Fitting a nanobody to a response regulator domain

A surface that mixes oily patches, charged side chains and exposed backbone asks a binder to do several kinds of chemistry at once. Covering hydrocarbon is usually favorable, but polar groups that lose their water need new partners. This site, formed by helices and loops of a bacterial response regulatory domain-containing protein, poses that problem.

Target sequence: MSAPTILVTDDDEAIREVVQMTLEIIAGWSVLTAASGAEAVEVARAHQPDAVLMDMMMPGMNGLEATAALAADETTRHIPVVLLTAKAQVDDAPGVRGVIAKPFAARELPAQMAELLGWPAP

Starting nanobody: QVQLVESGGGLVQPGGSLRLSCAASGRGFDKYIINWVRQPPGKGLEWVSGISRKGDLVVYADSVEGRFTIIRDNDKKMVYLQMTSLKTEDTAVYYCAKDKGFFFLFGGNFTSEGQGTQVTVSS

Backbone model:
Amino acid sequence: MSAPTILVTDDDEAIREVVQMTLEIIAGWSVLTAASGAEAVEVARAHQPDAVLMDMMMPGMNGLEATAALAADETTRHIPVVLLTAKAQVDDAPGVRGVIAKPFAARELPAQMAELLGWPAP
Amino acid sequence: QVQLVESGGGLVQPGGSLRLSCAASGRGFDKYIINWVRQPPGKGLEWVSGISRKGDLVVYADSVEGRFTIIRDNDKKMVYLQMTSLKTEDTAVYYCAKDKGFFFLFGGNFTSEGQGTQVTVSS
């Protein structure tokens, strides 16, 4: 094994590309991507990632709505979600393991995620 | 379409601070990633930092990590580079440049069209 698999969800393709590269290179994690909250729910159900990094502000289904959908489904409710948000007061919402404040620096992201998820430092 | 103008450079002692500004005119500023690049004396262009369209993601070159902060305000059509703990090696003309991706991370080249702003770090 068995690098963990992270589902990275953000509607900005440039952000998805940099975050994927950073997590793969710095942390050695496997990365899946989604461009919307609805896609994130579909990918999580189908591929069972070990965690989701979820942007809050996306068109259509936002990050909290997607997190709630994951939490409501027996097949995905075990998957921890880390939100990317400017708002600190969402950290006690159902299904949210933790939050990373925006703006975030790409280089710091793997360590921030590992700490929130209780994983070994990368 | 979008035009960028740099300002805020100057002469500062090592350990000092400066804030550079990048002012946009025209429409569509929020559709671009903005980078800061610099040209040290007698050298080619060197990438410094980049910021995503909404300001959510920031990226820094190793040489400036922990010392420089990139910020954007799309309402005011501004990007800033807050520089602290300046070193003589930071002496350069600084440019801001628009892009549609973080292409420098994938081997891309920069095209700088502004006049830049001179930063000189000297005792």
């Amino acid at each position: 094994m068995s690098a963990p698999t992270i589902l990275v969800t953000d509607d900005d393709e440039a952000i998805r590309e940099v975050v994927q590269m950073t997590l793969e290179i710095i942390a050695g994690w496997s990365v899946l991507t989604a461009a919307s909250g609805a896609e994130a729910v579909e990918v999580a159900r189908a591929h069972q990632p070990d965690a989701v990094l979820m942007d809050m502000m996306m068109p259509g289904m936002n990050g909290l709505e997607a997190t709630a959908a994951l939490a409501a489904d027996e097949t995905t409710r075990h998957i921890p979600v880390v939100l990317l948000t400017a708002k600190a007061q969402v950290d006690d919402a159902p299904g949210v393991r933790g939050v990373i404040a925006k703006p975030f620096a790409a280089r710091e992201l793997p360590a921030q995620m590992a700490e929130l998820l209780g994983w070994p430092a990368p | 379409q979008v035009q960028l103008v740099e300002s805020g450079g100057g002469l500062v002692q090592p350990g000092g601070s400066l804030r550079l500004s990048c002012a946009a005119s025209g429409r569509g500023f929020d559709k671009y990633i903005i980078n800061w690049v610099r040209q040290p004396p007698g050298k080619g262009l060197e990438w410094v930092s980049g910021i995503s369209r909404k300001g959510d993601l920031v990226v820094y070159a190793d040489s400036v990590e922990g010392r420089f902060t990139i910020i954007r305000d799309n309402d005011k059509k501004m990007v800033y580079l807050q520089m602290t703990s300046l070193k003589t090696e930071d002496t350069a003309v600084y440019y801001c440049a628009k892009d549609k991706g973080f292409f420098f991370l994938f081997g891309g080249n920069f095209t700088s069209e502004g006049q830049g702003t001179q930063v000189t770090v000297s005792s």

The structures here are computed, so every effect on binding is a prediction rather than a measurement. Residues are numbered sequentially along each chain, without an antibody numbering scheme.

At the start, the nanobody's second binding loop, CDR2, and the adjoining strand form backbone hydrogen bonds with target F104 and A106. Binder R53 and D56 make salt bridges with target D12 and K102, respectively, while binder D62 and E65 pair with target R107. Binder L57, along with F102 and L105 from the third loop, CDR3, covers a helical patch made of target A14, I15, V18 and M21. Each variant is compared with the working design, the best sequence up to that point.

The first variant carries F106R in CDR3, and the predicted effect is positive. The phenylalanine only grazes target E17, and the arginine finds no lasting partner. A charged side chain may suit a largely exposed position better, though the contacts do not explain the gain. R106 joins the working design.

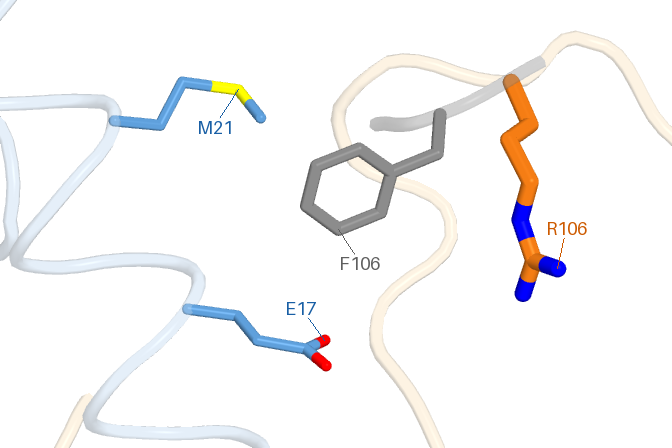
F106R, with the old side chain in gray, the new one in orange and target E17 and M21 in blue. Here and below, any dashes link polar atoms that lie close in one sampled model; only those that persist from model to model count as bonds in the text.

Next door, L105W has a negative predicted effect. Leucine and tryptophan both rest against target M21, so the larger ring adds bulk without gaining a partner. The smaller side chain probably fits this stretch of helix better, and it stays.

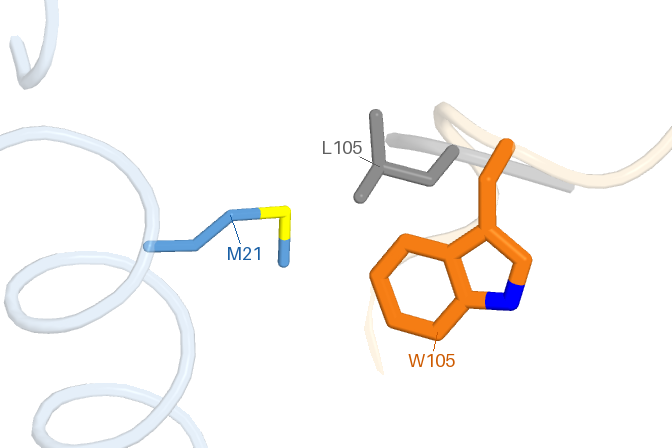
L105W beside target M21.

For V58M, at the end of CDR2, the predicted effect is negative. Valine lies against target A105, while methionine also reaches P103 and F104 and keeps both backbone hydrogen bonds. Broader contact does not pay here, perhaps because holding a flexible methionine still has a cost.

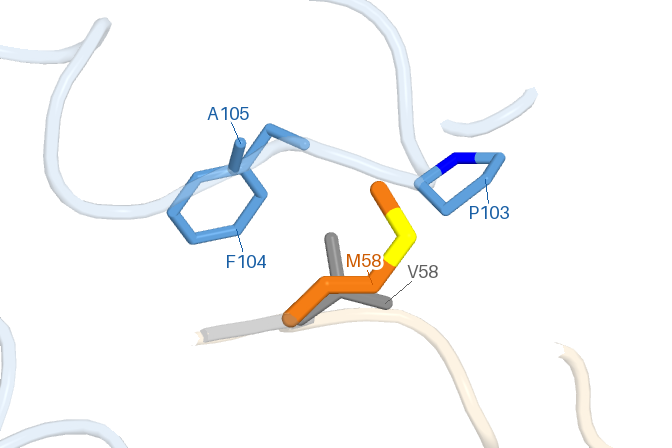
V58M with target P103, F104 and A105.

D56I, in CDR2, gives a strongly negative predicted effect. Isoleucine keeps the backbone bond to target F104 and removes a close approach to the negative charge of target D55, but it cannot form the salt bridge with target K102. That loss appears to outweigh any relief from repulsion.

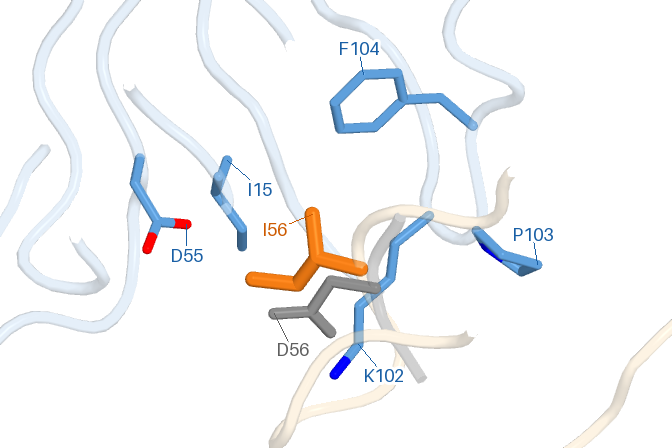
D56I among target I15, D55, K102, P103 and F104.

With V58L, the predicted effect is positive. The backbone bonds persist, and side-chain contact shifts from target A105 to P103. Methionine also reaches that proline, so touching it cannot be the whole explanation; leucine's branched, less flexible shape may fit more comfortably. The working design takes on L58.

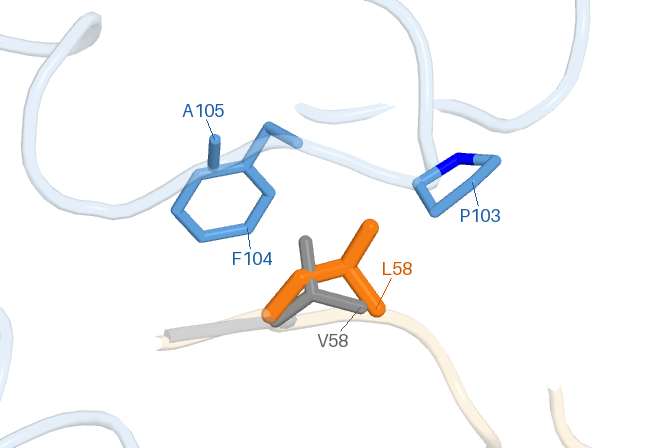
V58L with target P103, F104 and A105.

Trimming a methyl group's worth from the first binding loop with I33V has a positive predicted effect. Both side chains only brush target A14, which leaves the reason unclear. V33 is carried forward alongside L58 and R106.

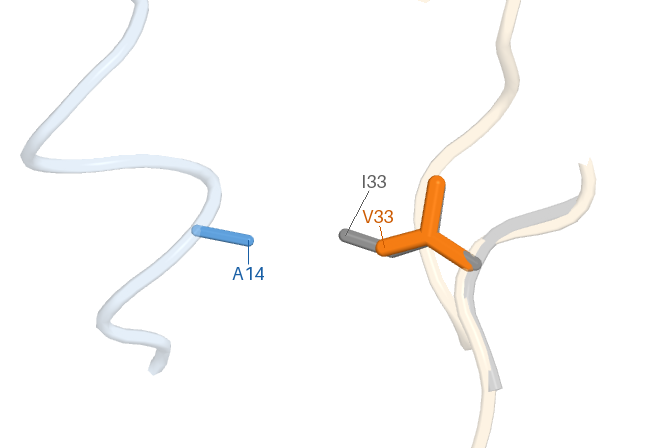
I33V near target A14.

The predicted effect of F103P, in CDR3, is about neutral. Neither residue holds a contact with the target, although neighboring binder F104 and L105 lose their contacts with target V18. The loop seems to tolerate this adjustment, but with no gain, the working design keeps F103.

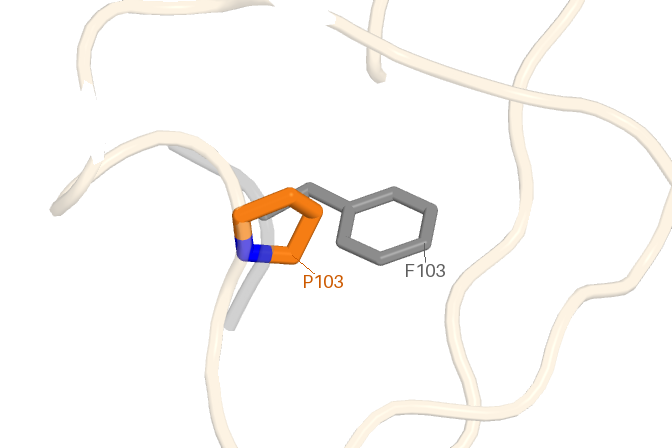
F103P, with no target residue close enough to be drawn.

L58V restores the starting residue, and its predicted effect is negative. Contact moves from target P103 back to A105 while the backbone bonds remain. The preference for leucine therefore holds with V33 present, and L58 stays.

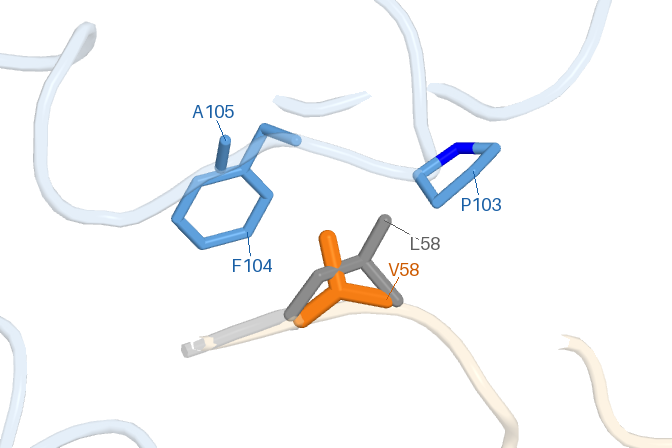
L58V with target P103, F104 and A105.

For F102N in CDR3, the predicted effect is strongly negative. The phenylalanine ring covers target A14 and V18, whereas the small, polar asparagine scarcely reaches A14. Binder F104 also loses contact with target M21, and binder L105 with target E17. The ring likely both covers hydrophobic surface and seats the rest of the loop.

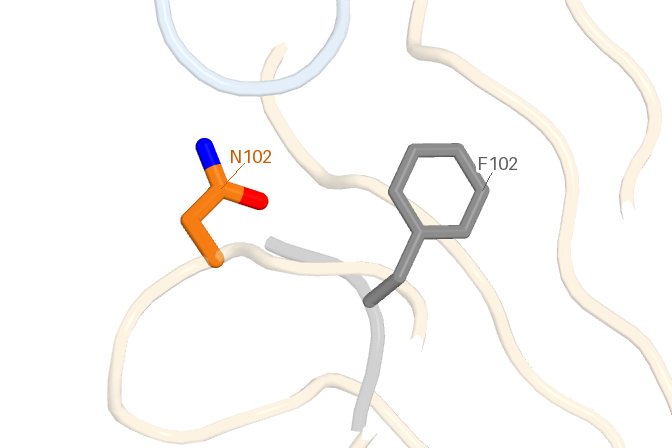
F102N, with the old binder laid onto the new pose and no target residue near enough to draw.

A negative predicted effect follows from L105H. In the current working design, leucine lies across target E17, V18 and M21. Histidine keeps E17 and M21 and adds a hydrogen bond to E17, but gives up V18. The new bond, which must compete with water, apparently fails to repay the lost hydrophobic fit.

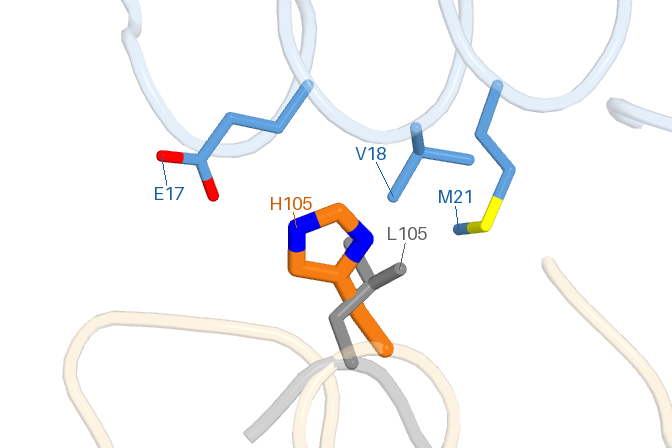
L105H with target E17, V18 and M21.

Back in CDR2, R53H has a negative predicted effect. Arginine's salt bridge with target D12 becomes a hydrogen bond. Histidine is shorter and mostly uncharged at neutral pH, so it is probably a poorer partner for this carboxylate.

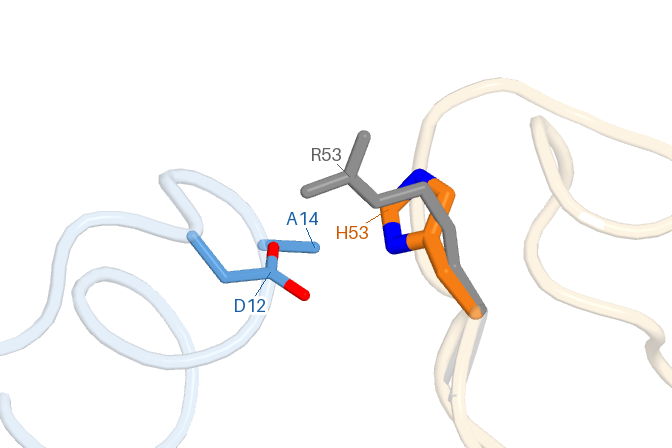
R53H near target D12 and A14.

When D56I is made with L58 and V33 in place, the predicted effect is strongly negative. Isoleucine touches target I15, K102 and F104 and preserves the backbone bond, yet the salt bridge is gone again. Extra nonpolar contact seems a poor substitute for pairing with the lysine.

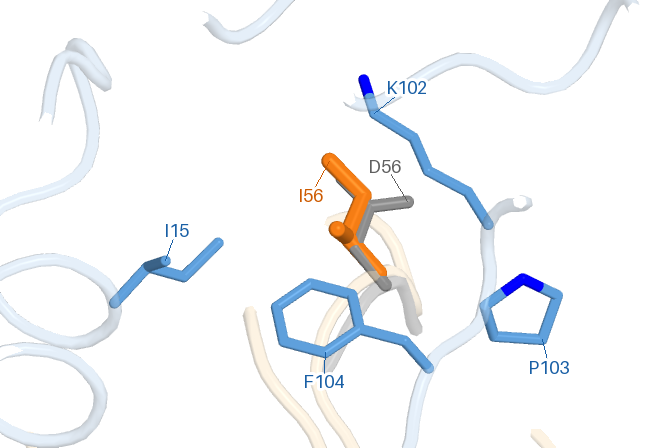
D56I with target I15, K102, P103 and F104.

One position earlier, G55F produces a strongly negative predicted effect. Glycine only skims target P103, and phenylalanine settles against it. Binder D56 also gains contact with target I15 and comes near the like charge of target D10. The ring may disturb a turn that relies on glycine's unusual backbone freedom.

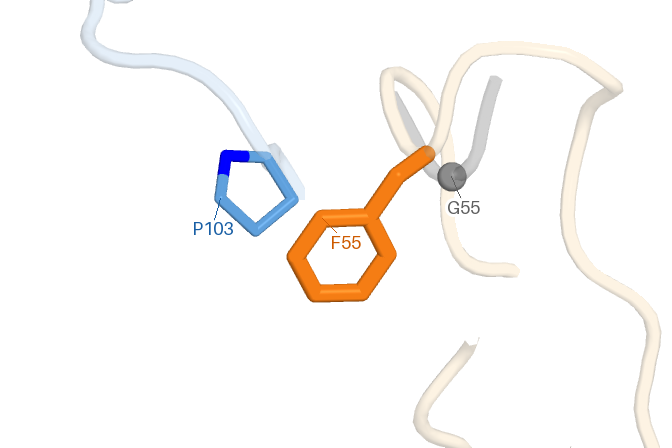
G55F beside target P103.

The predicted effect of S52E, also in CDR2, is negative. Both residues touch target I15, but glutamate brings a negative charge close to target D12, the partner of binder R53. Repulsion is a plausible cause, possibly compounded by the greater size.

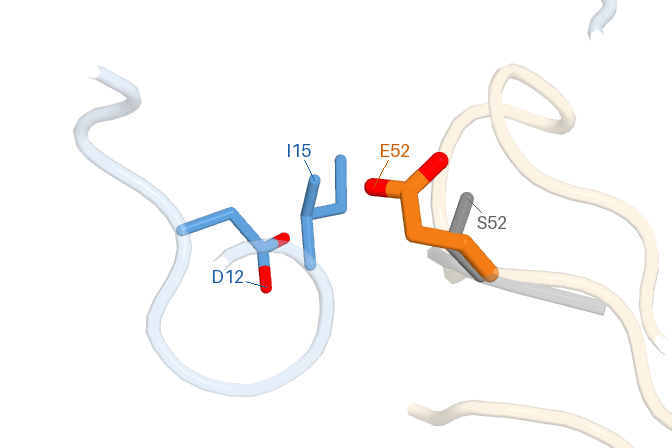
S52E with target D12 and I15.

With G55K, the predicted effect is strongly negative. Lysine, like glycine, makes only glancing contact with target P103, so the contacts offer no explanation. Since an aromatic and a charged replacement both fare badly, losing glycine itself is the likelier problem.

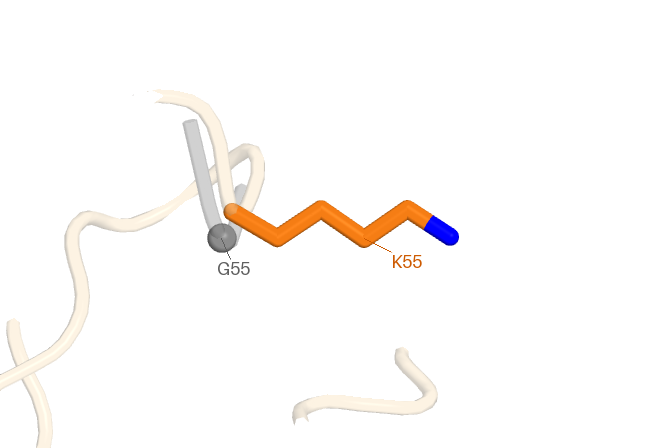
G55K, with no target residue within drawing range.

In CDR3, L105K has a negative predicted effect. Lysine retains contact with target M21 but loses E17 and V18, and forms no salt bridge with E17 despite its opposite charge. Together with tryptophan and histidine, it suggests that this position suits a compact aliphatic side chain.

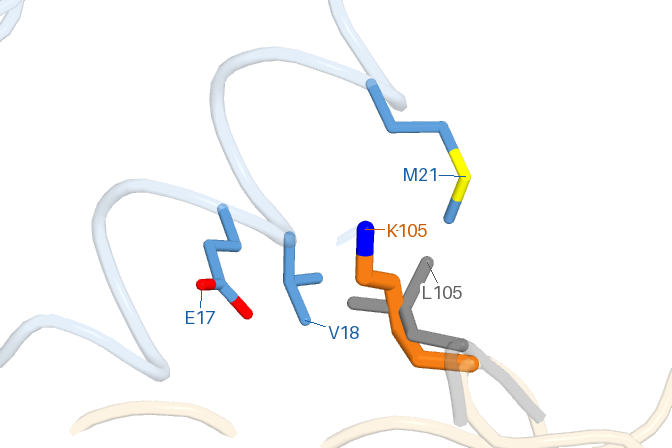
L105K with target E17, V18 and M21.

For D56Q, the predicted effect is strongly negative. Glutamine touches target I15 and K102 and keeps the backbone bond to target F104, but its neutral amide makes no salt bridge. Polar and oily replacements share this loss, which points to aspartate's charge as the important feature.

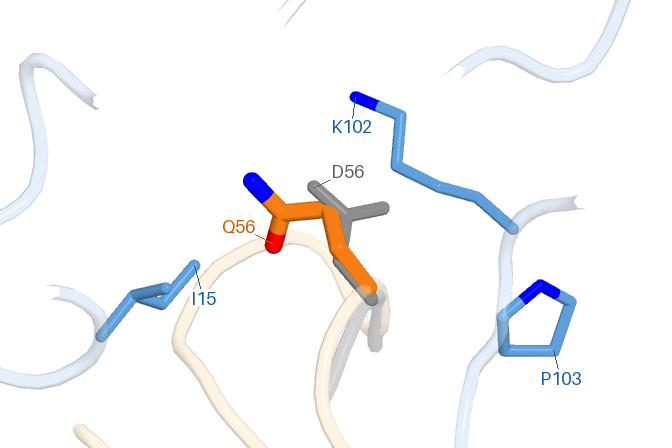
D56Q with target I15, K102 and P103.

The best design overall is I33V/V58L/F106R. Its predicted binding ranks far above that of the start, and its interface is modeled with confidence.

Final nanobody: QVQLVESGGGLVQPGGSLRLSCAASGRGFDKYVINWVRQPPGKGLEWVSGISRKGDLLVYADSVEGRFTIIRDNDKKMVYLQMTSLKTEDTAVYYCAKDKGFFFLRGGNFTSEGQGTQVTVSS

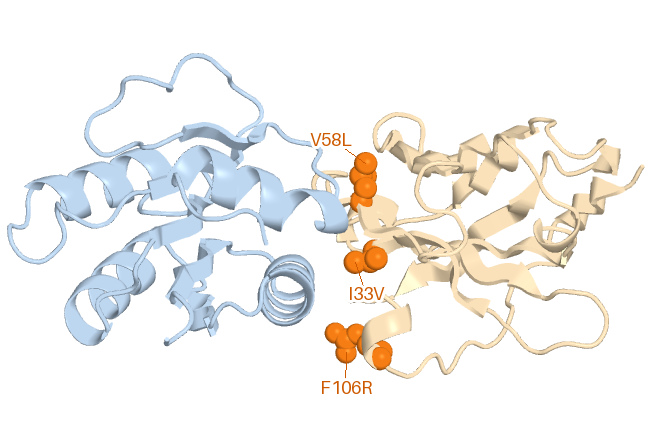
The final complex, with the target in pale blue, the binder in pale orange and the side chains changed by I33V/V58L/F106R as orange spheres.

The predictions favor a binder that pairs its backbone with target F104 and A106 and matches the nearby charges, with aspartate at binder position 56 for target K102 and arginine at 53 for target D12. Around these, they favor a small, neutral serine at 52, glycine at 55 and leucine at 58. Binder L57 adds hydrophobic contact and D62 pairs with target R107, though no variant tests either.

Against the helix bearing target A14, V18 and M21, the models favor hydrophobic cover from an aromatic ring at binder position 102 and leucine at 105, accompanied by the untested binder F104. At the margins, they prefer valine at 33 and arginine at 106. The changes to avoid are those that neutralize the salt bridges to target K102 or D12, put an acid beside D12, replace binder G55, or trade the close hydrophobic fit of CDR3 for polarity or extra bulk.